The starting design, a 116-residue nanobody (VHH), did not settle into a reliable position on its target, a YhcH/YjgK/YiaL family protein from Pseudobutyrivibrio. Structures and outcomes alike were computed: each effect was judged by how a prediction model rated the interface, with nothing measured in a lab.

Target sequence: MKTINDIDARIERVSKMLLAGEYEDVPSGILADGTPYRISEYETKDAKDCIIESHRNHIDVQFVISGSEWINLYAGSGLTSVGEYNAEADAEFWQDGIIESRTIMRPGSIMVIKENVPHMGCVQIDGPEKVKKLVCKIEA

Starting nanobody: QVQLQESGGGLVQAGGSLRLSCVASGRISSDALMVWFRQAPGKERKFVAAITGGTITYAESVKGRFTISRDNAKNTVHLQMNSLKPEDTAVYYCHSIDEELSSRYWGKGTQVTVSS

In silico complex, binder last:
């Protein structure tokens, strides 16, 4: 059984590895501590063309390698489901949410998104921009 | 890169039917989430129907009238729209969310116009 201190320590360790560049530039890989990650590339869009998502059983550590985007975090209420929970991907999708906070992610930025926190990435700042982002998934 | 292309839109009288198709031009996982959204002029895009593998969900406003289906062999998702109403008038967009391939795509949309 994992404790809260074990999870926090893993998040800190992962974050340090990412900031130090200790990952391969591949579409999917594994960090030195066994944490899996994926690297994706996409173009940012108007928020209306993006989708809100959440994860029930894992924590995202998101790390921007290049480009910049808004990430919006949403209240847990006021959401309308889009489809059903996908247990294999540990993902569900939403619309109609109320933004609680937003921040700009730039190269070198890290954001930790806890389980069940609805969030939207890929949101453009000053028009479409190519973003390369690494996401680690840590089981909660 | 995957491109999504919608077709089958058009002008139809209230009570009529249309069948929309969304064809993907590249690899999409069989368990990718495929969604139909619609957008009336000046309004936000709204969820209509979604299919993940064999699991299907509908917006309440279309339940019983619309049917989503998927043909993985043809990389195609369909939306059968029956008993159409003027309030169904919108541009219909296909959207894919593929967590396995870490990819998300929008189609360019197809117009559906329902006259009273």
């Amino acid at each position: 059984m994992k404790t809260i201190n074990d999870i926090d320590a893993r998040i800190e360790r992962v974050s340090k590895m990412l900031l130090a560049g200790e990952y391969e530039d591949v579409p999917s890989g594994i960090l030195a501590d066994g944490t899996p990650y994926r690297i994706s590339e996409y173009e940012t869009k108007d928020a209306k063309d993006c989708i809100i998502e959440s994860h029930r059983n894992h924590i995202d550590v998101q790390f921007v390698i290049s480009g910049s985007e808004w990430i919006n975090l949403y209240a847990g209420s006021g959401l309308t489901s889009v489809g059903e929970y996908n247990a294999e991907a540990d993902a569900e999708f939403w619309q109609d949410g109320i933004i609680e906070s937003r921040t700009i992610m730039r190269p070198g930025s890290i954001m930790v998104i806890k389980e069940n926190v609805p969030h939207m990435g890929c949101v453009q700042i000053d028009g479409p921009e190519k973003v390369k982002k690494l996401v680690c998934k840590i089981e909660a | 890169q995957v491109q999504l292309q919608e077709s089958g839109g058009g002008l139809v009288q209230a009570g009529g039917s249309l069948r929309l198709s969304c064809v993907a031009s590249g690899r999409i996982s069989s368990d990718a989430l495929m969604v139909w959204f619609r957008q009336a002029p000046g309004k936000e895009r709204k969820f209509v129907a979604a299919i993940t593998g064999g699991t299907i969900t509908y917006a309440e406003s279309v339940k019983g009238r619309f049917t989503i289906s998927r043909d993985n062999a043809k990389n195609t998702v369909h939306l059968q729209m029956n008993s159409l109403k003027p309030e169904d008038t919108a541009v219909y967009y296909c959207h894919s969310i593929d967590e396995e391939l870490s990819s998300r795509y929008w189609g360019k949309g197809t117009q559906v116009t329902v006259s009273s």

Residue numbers run sequentially along each chain and follow no antibody scheme. Each step was made on the best design so far, the incumbent, and compared with it.

The first step was p.Thr57Asp in the binder's CDR2, where the threonine had no contacts that could be trusted. Predicted binding was stronger, and the variant became the incumbent. Asp57 lay against Gly83 and Glu84 in a target loop. This brought two negative charges close together, so the gain probably reflected the fit of a short polar side chain along the loop more than any charge attraction.

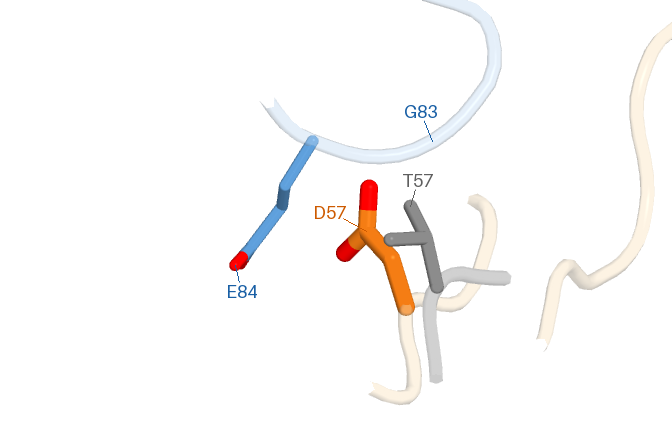
The p.Thr57Asp change beside target Gly83 and Glu84, with the old side chain in gray, the new one in orange and target residues in blue. Here and below, any dashes link polar atoms that lie close in one sampled model; the text goes by what most predictions agree on, which may be fewer bonds.

Next came p.Gly53Leu/p.Glu99Arg. Gly53 in CDR2 had no consistent partner, while Glu99 in CDR3 rested on target Ala89, near the like charge of target Glu53. The calculation strongly disfavored the pair, and the nanobody could no longer be placed with confidence. Either the loss of a flexible glycine or the charge reversal could have been responsible.

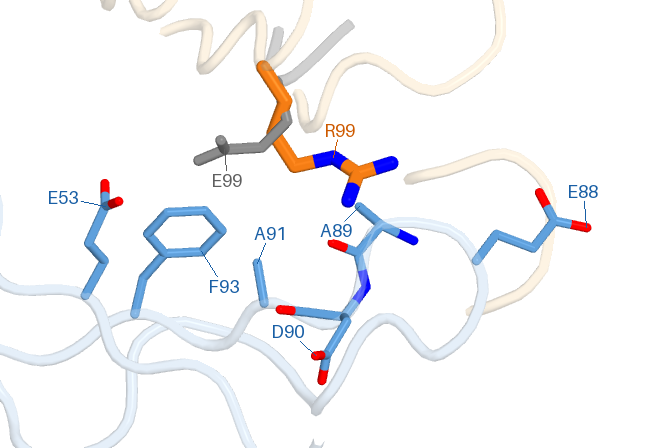
The p.Glu99Arg change, overlaid on the incumbent's pose, with target Glu53, Glu88, Ala89, Asp90, Ala91 and Phe93.

The third step, p.Gly54Ser, altered the neighboring CDR2 glycine, which also made no lasting contact. Predicted binding was essentially unchanged, and the incumbent stayed. Serine found no partner either, suggesting that a small side chain here lay outside the interface.

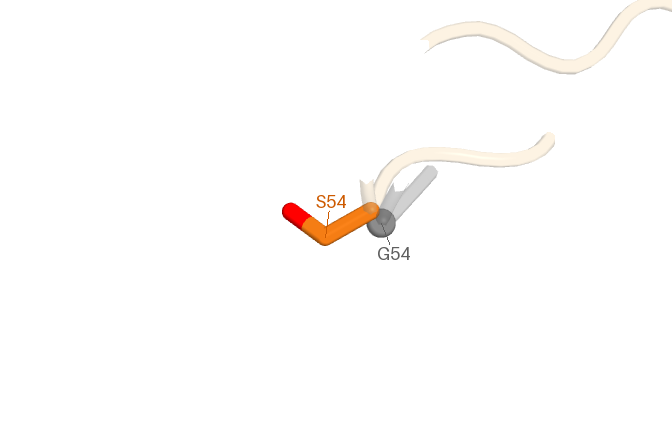
The p.Gly54Ser change, with no target residue near enough to be drawn.

With p.Asp57Gln, the aspartate lying against target Gly83 and Glu84 became a longer, neutral residue. Predicted binding was much weaker, and no dependable pose remained. Removing the like charge was evidently not enough to help. Since aspartate outdid both threonine and glutamine, its particular length and hydrogen-bonding geometry may have suited this loop.

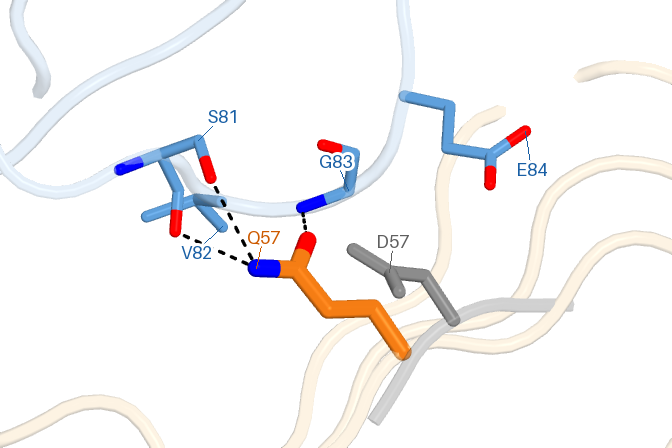
The p.Asp57Gln change beside target Ser81, Val82, Gly83 and Glu84.

In CDR1, p.Leu33Ser replaced a leucine that leaned on Phe93, an aromatic residue in a target strand. This was heavily disfavored by the calculation, which left the binder's position uncertain. A small polar side chain probably deprived the ring of nonpolar cover that nothing else in this incumbent could replace.

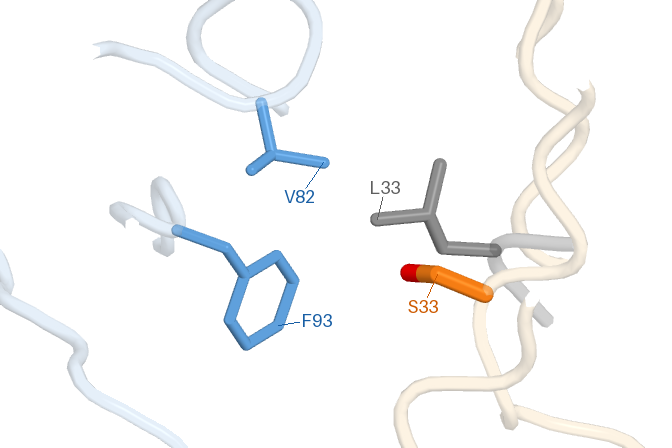
The p.Leu33Ser change with target Val82 and Phe93.

The sixth step made p.Ser102Pro in CDR3, where the serine only grazed target Ser40. The result was far weaker predicted binding, without a well-defined pose. So slight a contact hardly explained the loss. Proline restricts the backbone and removes its amide hydrogen, so a disturbed CDR3 conformation was the likelier cause.

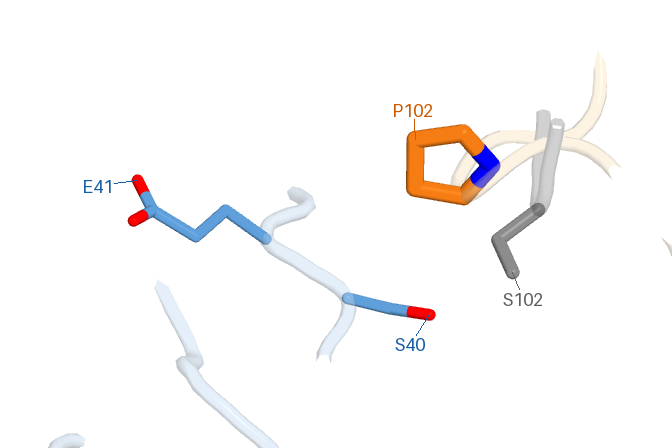
The p.Ser102Pro change with target Ser40 and Glu41.

Then p.Glu99Arg was tried alone, replacing the glutamate that touched target Ala89 and sat near target Glu53. The calculation disfavored it by a wide margin and gave no reliable placement. Arginine might have seemed a natural partner for Glu53, but this incumbent apparently could not accommodate its bulk or charge. The change was thus sufficient to account for the second step's loss, leaving the effect of Leu53 unknown.

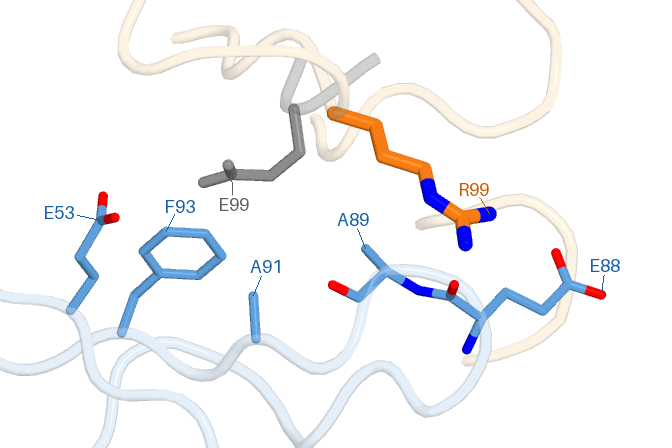
The p.Glu99Arg change, overlaid on the incumbent's pose, among target Glu53, Glu88, Ala89, Ala91 and Phe93.

Two CDR3 residues changed in p.Ile97Thr/p.Glu100Gln. Ile97 had nestled against target Ile51 and Phe93, and Glu100 had made a backbone hydrogen bond to target Arg38. Predicted binding became much weaker, and the new contacts could not be read with confidence. Putting a smaller, polar threonine on a hydrophobic patch was the more plausible cause, since glutamine could in principle keep a backbone bond, but neither change was tested alone.

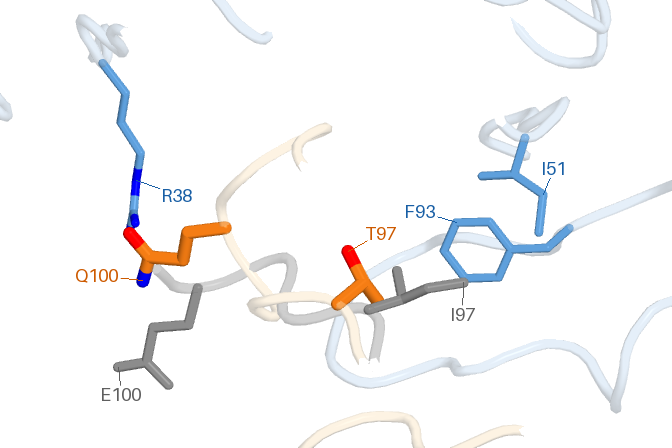
The p.Ile97Thr/p.Glu100Gln changes, overlaid on the incumbent's pose, with target Arg38, Ile51 and Phe93.

The ninth step, p.Asp31Thr/p.Glu99Arg, removed two binder acids that lay near target acids: Asp31 of CDR1 near Glu88, and Glu99 near Glu53. It was strongly disfavored by the calculation, and the pose was again unresolved. Arg99 had done as much by itself, so the step showed only that Thr31 did not rescue it.

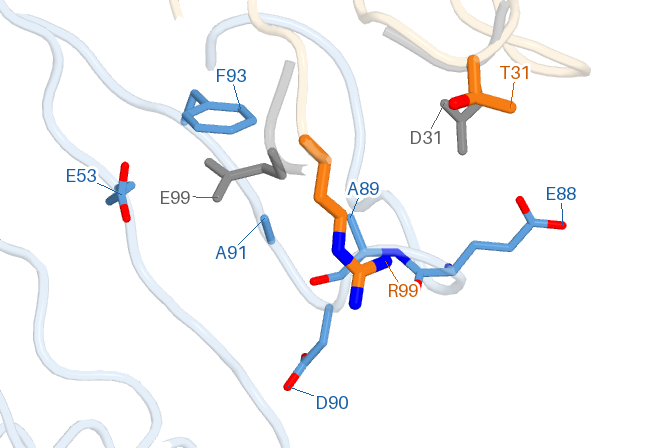
The p.Asp31Thr/p.Glu99Arg changes, overlaid on the incumbent's pose, near target Glu53, Glu88, Ala89 and Phe93.

In p.Glu100Lys/p.Ser102Asp, the residues replaced were the glutamate whose backbone bonded to target Arg38 and the serine that brushed target Ser40. The calculation favored this pair, and both changes joined Asp57 in the incumbent. Lys100 kept the backbone bond despite the reversed charge, and Asp102 formed a hydrogen bond to Ser40, although binder Asp57 lost its packing against target Glu84. A carboxylate is a good acceptor for a serine hydroxyl, which made the new bond a reasonable explanation, but the contribution of Lys100 could not be separated.

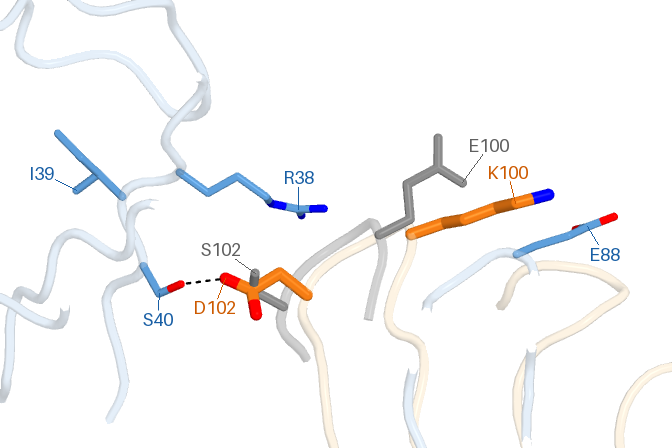
The p.Glu100Lys/p.Ser102Asp changes with target Arg38, Ile39, Ser40 and Glu88.

Back in CDR2, p.Thr52Trp/p.Thr55Gln replaced Thr52, which scarcely reached target Asn86, and Thr55, which lay against target Glu84. Predicted binding was stronger, and both changes were carried forward. Trp52 spread across target Asn86, Ala89, Ala91 and Phe93, while Gln55 hydrogen-bonded to Asn86 and to the backbone of target Tyr85. Binder Phe47 and Asp57 gained packing against target Gly83 and Glu84, respectively, and binder Glu99 gave up contact with Ala89 and Phe93. The broad indole probably suited the surface formed by two alanines and an aromatic ring, and the longer amide could reach the loop's polar groups. The gain belonged to the pair.

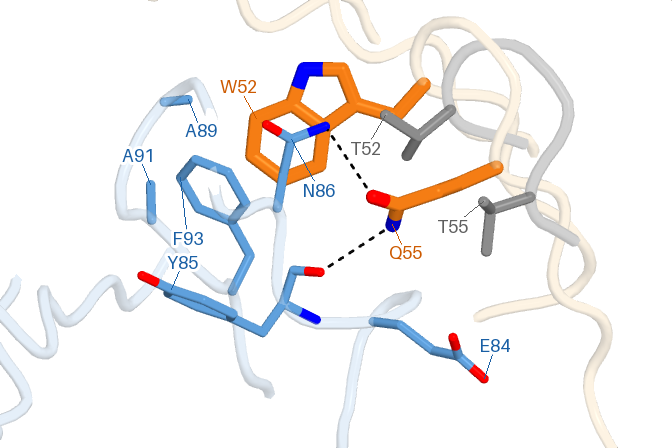
The p.Thr52Trp/p.Thr55Gln changes with target Glu84, Tyr85, Asn86, Ala89, Ala91 and Phe93.

The twelfth step, p.Leu33Ala/p.Gly54Ser, shortened the leucine resting on target Phe93 and revisited a glycine that had no regular contact. The variant was favored by the calculation and became the incumbent. Ala33 only skimmed Phe93, and Ser54 still had no partner. However, Trp52 gained a backbone hydrogen bond to target Asn86, and Gln55 and Asp57 both bonded to the backbone of target Glu84. Binder Asp31 no longer sat near target Glu88, while binder Val35 lost contact with target Val82 and binder Phe47 lost its backbone bond to target Gln95.

With Trp52 now covering Phe93, the leucine may have become dispensable, and a smaller nonpolar residue may have let CDR2 seat more closely. That would fit the earlier loss with serine, before the tryptophan was present. Ser54 had been neutral alone, but in an older incumbent, so a role for it remained possible.

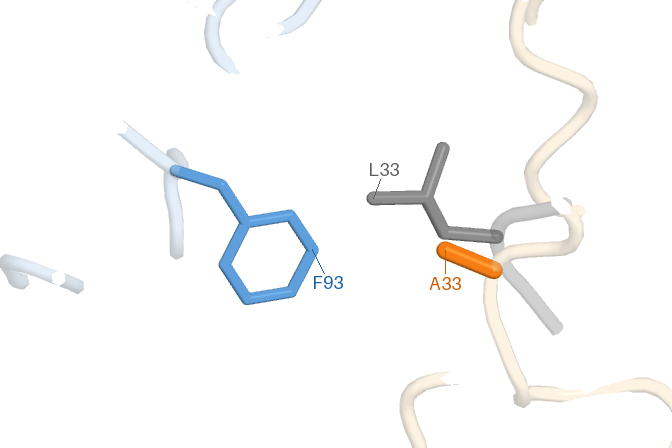
The p.Leu33Ala change beside target Phe93.

The following step was p.Glu99Arg/p.Ser103Ala. By now Glu99, though still near target Glu53, touched and hydrogen-bonded to target His55 and formed a salt bridge with target Lys137; Ser103 had no persistent contact. Predicted binding was weaker, and the incumbent was retained. Arg99 made a salt bridge with Glu53, bonded to the backbone of target Ala89 and met Phe93, but it also approached the positive Lys137. Ala103 touched target Lys45. Despite some further gains elsewhere, binder Arg45 lost its salt bridge with target Asp49 and its backbone bond to Gln95, and binder Gln55 lost its bond to Asn86. The new contacts apparently did not repay those surrendered.

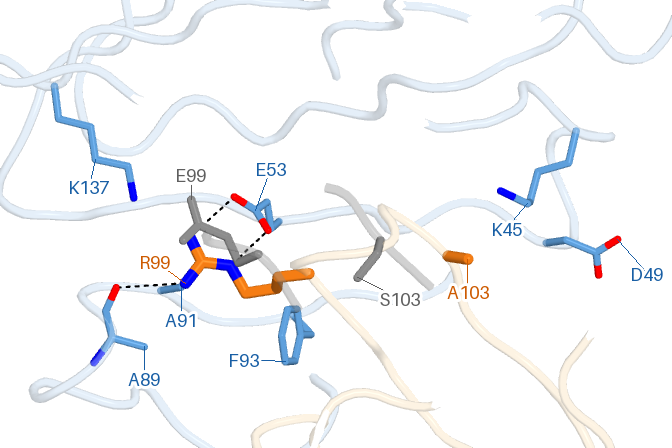
The p.Glu99Arg/p.Ser103Ala changes with target Lys45, Asp49, Glu53, Ala89, Phe93 and Lys137.

A double charge reversal, p.Glu99Arg/p.Asp102Lys, replaced the glutamate engaging target His55 and Lys137 and the aspartate that bonded to target Ser40 and lay against Ser40 and Tyr42. Predicted binding came out about level, so the incumbent stood. The nanobody shifted, with Arg99 pairing with target Glu53 and touching Phe93, still near Lys137, and Lys102 lying on target Tyr42 and Cys122. Binder Ser103 and the backbone of Leu101 gained hydrogen bonds to target Lys45, and binder Val35 regained Val82, while Arg45 and Gln55 lost the same bonds as in the preceding step. The altered pose seemed to compensate for the losses, suggesting that the cost of Arg99 depended on its surroundings.

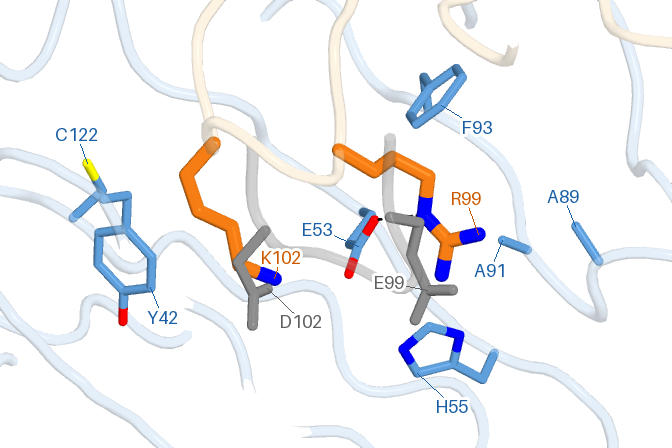
The p.Glu99Arg/p.Asp102Lys changes with target Tyr42, Glu53, His55, Phe93 and Cys122.

With p.Asp102Lys/p.Ser103Ala, the aspartate on target Ser40 and Tyr42 was exchanged along with its unengaged neighbor. The calculation sharply disfavored the combination. Lys102 again reached target Tyr42 and Cys122, Ala103 met target Lys45, and binder Ala33 closed on Phe93. The bond to Ser40 was gone, as were binder Gln55's bond to Asn86 and binder Glu99's packing on His55 and salt bridge with Lys137. Polar contacts were probably lost here without the compensation seen with Arg99 and Ser103; alanine, for one, has no hydroxyl to offer Lys45. Neither change could be blamed alone.

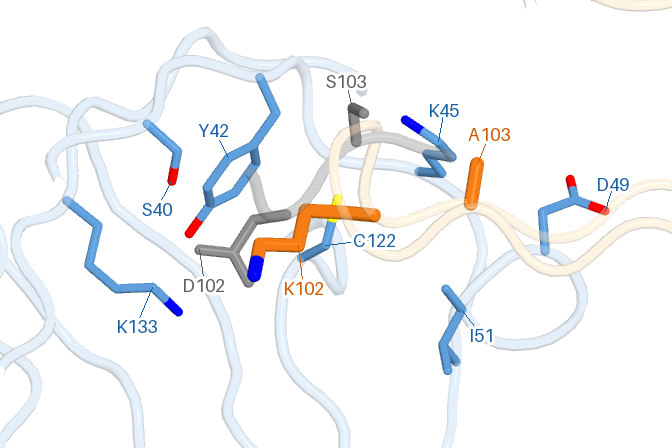
The p.Asp102Lys/p.Ser103Ala changes with target Ser40, Tyr42, Lys45 and Cys122.

The best design overall was the incumbent from the twelfth step, carrying p.Leu33Ala/p.Thr52Trp/p.Gly54Ser/p.Thr55Gln/p.Thr57Asp/p.Glu100Lys/p.Ser102Asp. Its predicted binding was far stronger than that of the starting nanobody, and its interface was modelled with confidence.

Final nanobody: QVQLQESGGGLVQAGGSLRLSCVASGRISSDAAMVWFRQAPGKERKFVAAIWGSQIDYAESVKGRFTISRDNAKNTVHLQMNSLKPEDTAVYYCHSIDEKLDSRYWGKGTQVTVSS

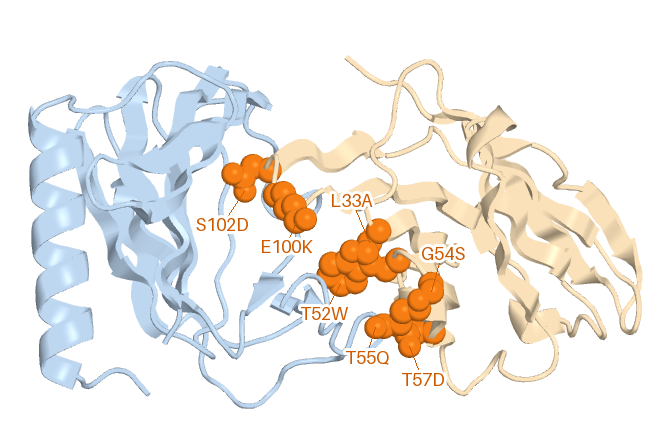
The whole final complex, with the target in pale blue, the binder in pale orange and the side chains that differ from the start as orange spheres.

The predictions favored a binder that covered target Phe93 with nonpolar side chains and hydrogen-bonded along the target loop from Gly83 to Asn86. In CDR2, that meant a large aromatic at 52, a long amide at 55 and a short carboxylate at 57, with small residues accepted at 54 and, alongside Trp52, at CDR1 position 33. In CDR3, the preferred design had hydrophobic Ile97 on target Ile51 and Phe93, an acid at 99 for target His55 and Lys137, and an acceptor at 102 for target Ser40. Position 100 held target Arg38 through its backbone with either charge. Several binder residues that were never varied completed the modelled interface: Phe37 and Phe47 around target Val82, Arg45 and Trp106 at target Asp49, and Arg104 on target Ile51.

The calculations argued against glutamine at 57, proline at 102 and small polar replacements for the residues covering Phe93. Arginine at 99 and lysine at 102 at best broke even, and only together, while both variants with alanine at 103 were disfavored. Removing a binder acid merely because it lay near a target acid never strengthened predicted binding.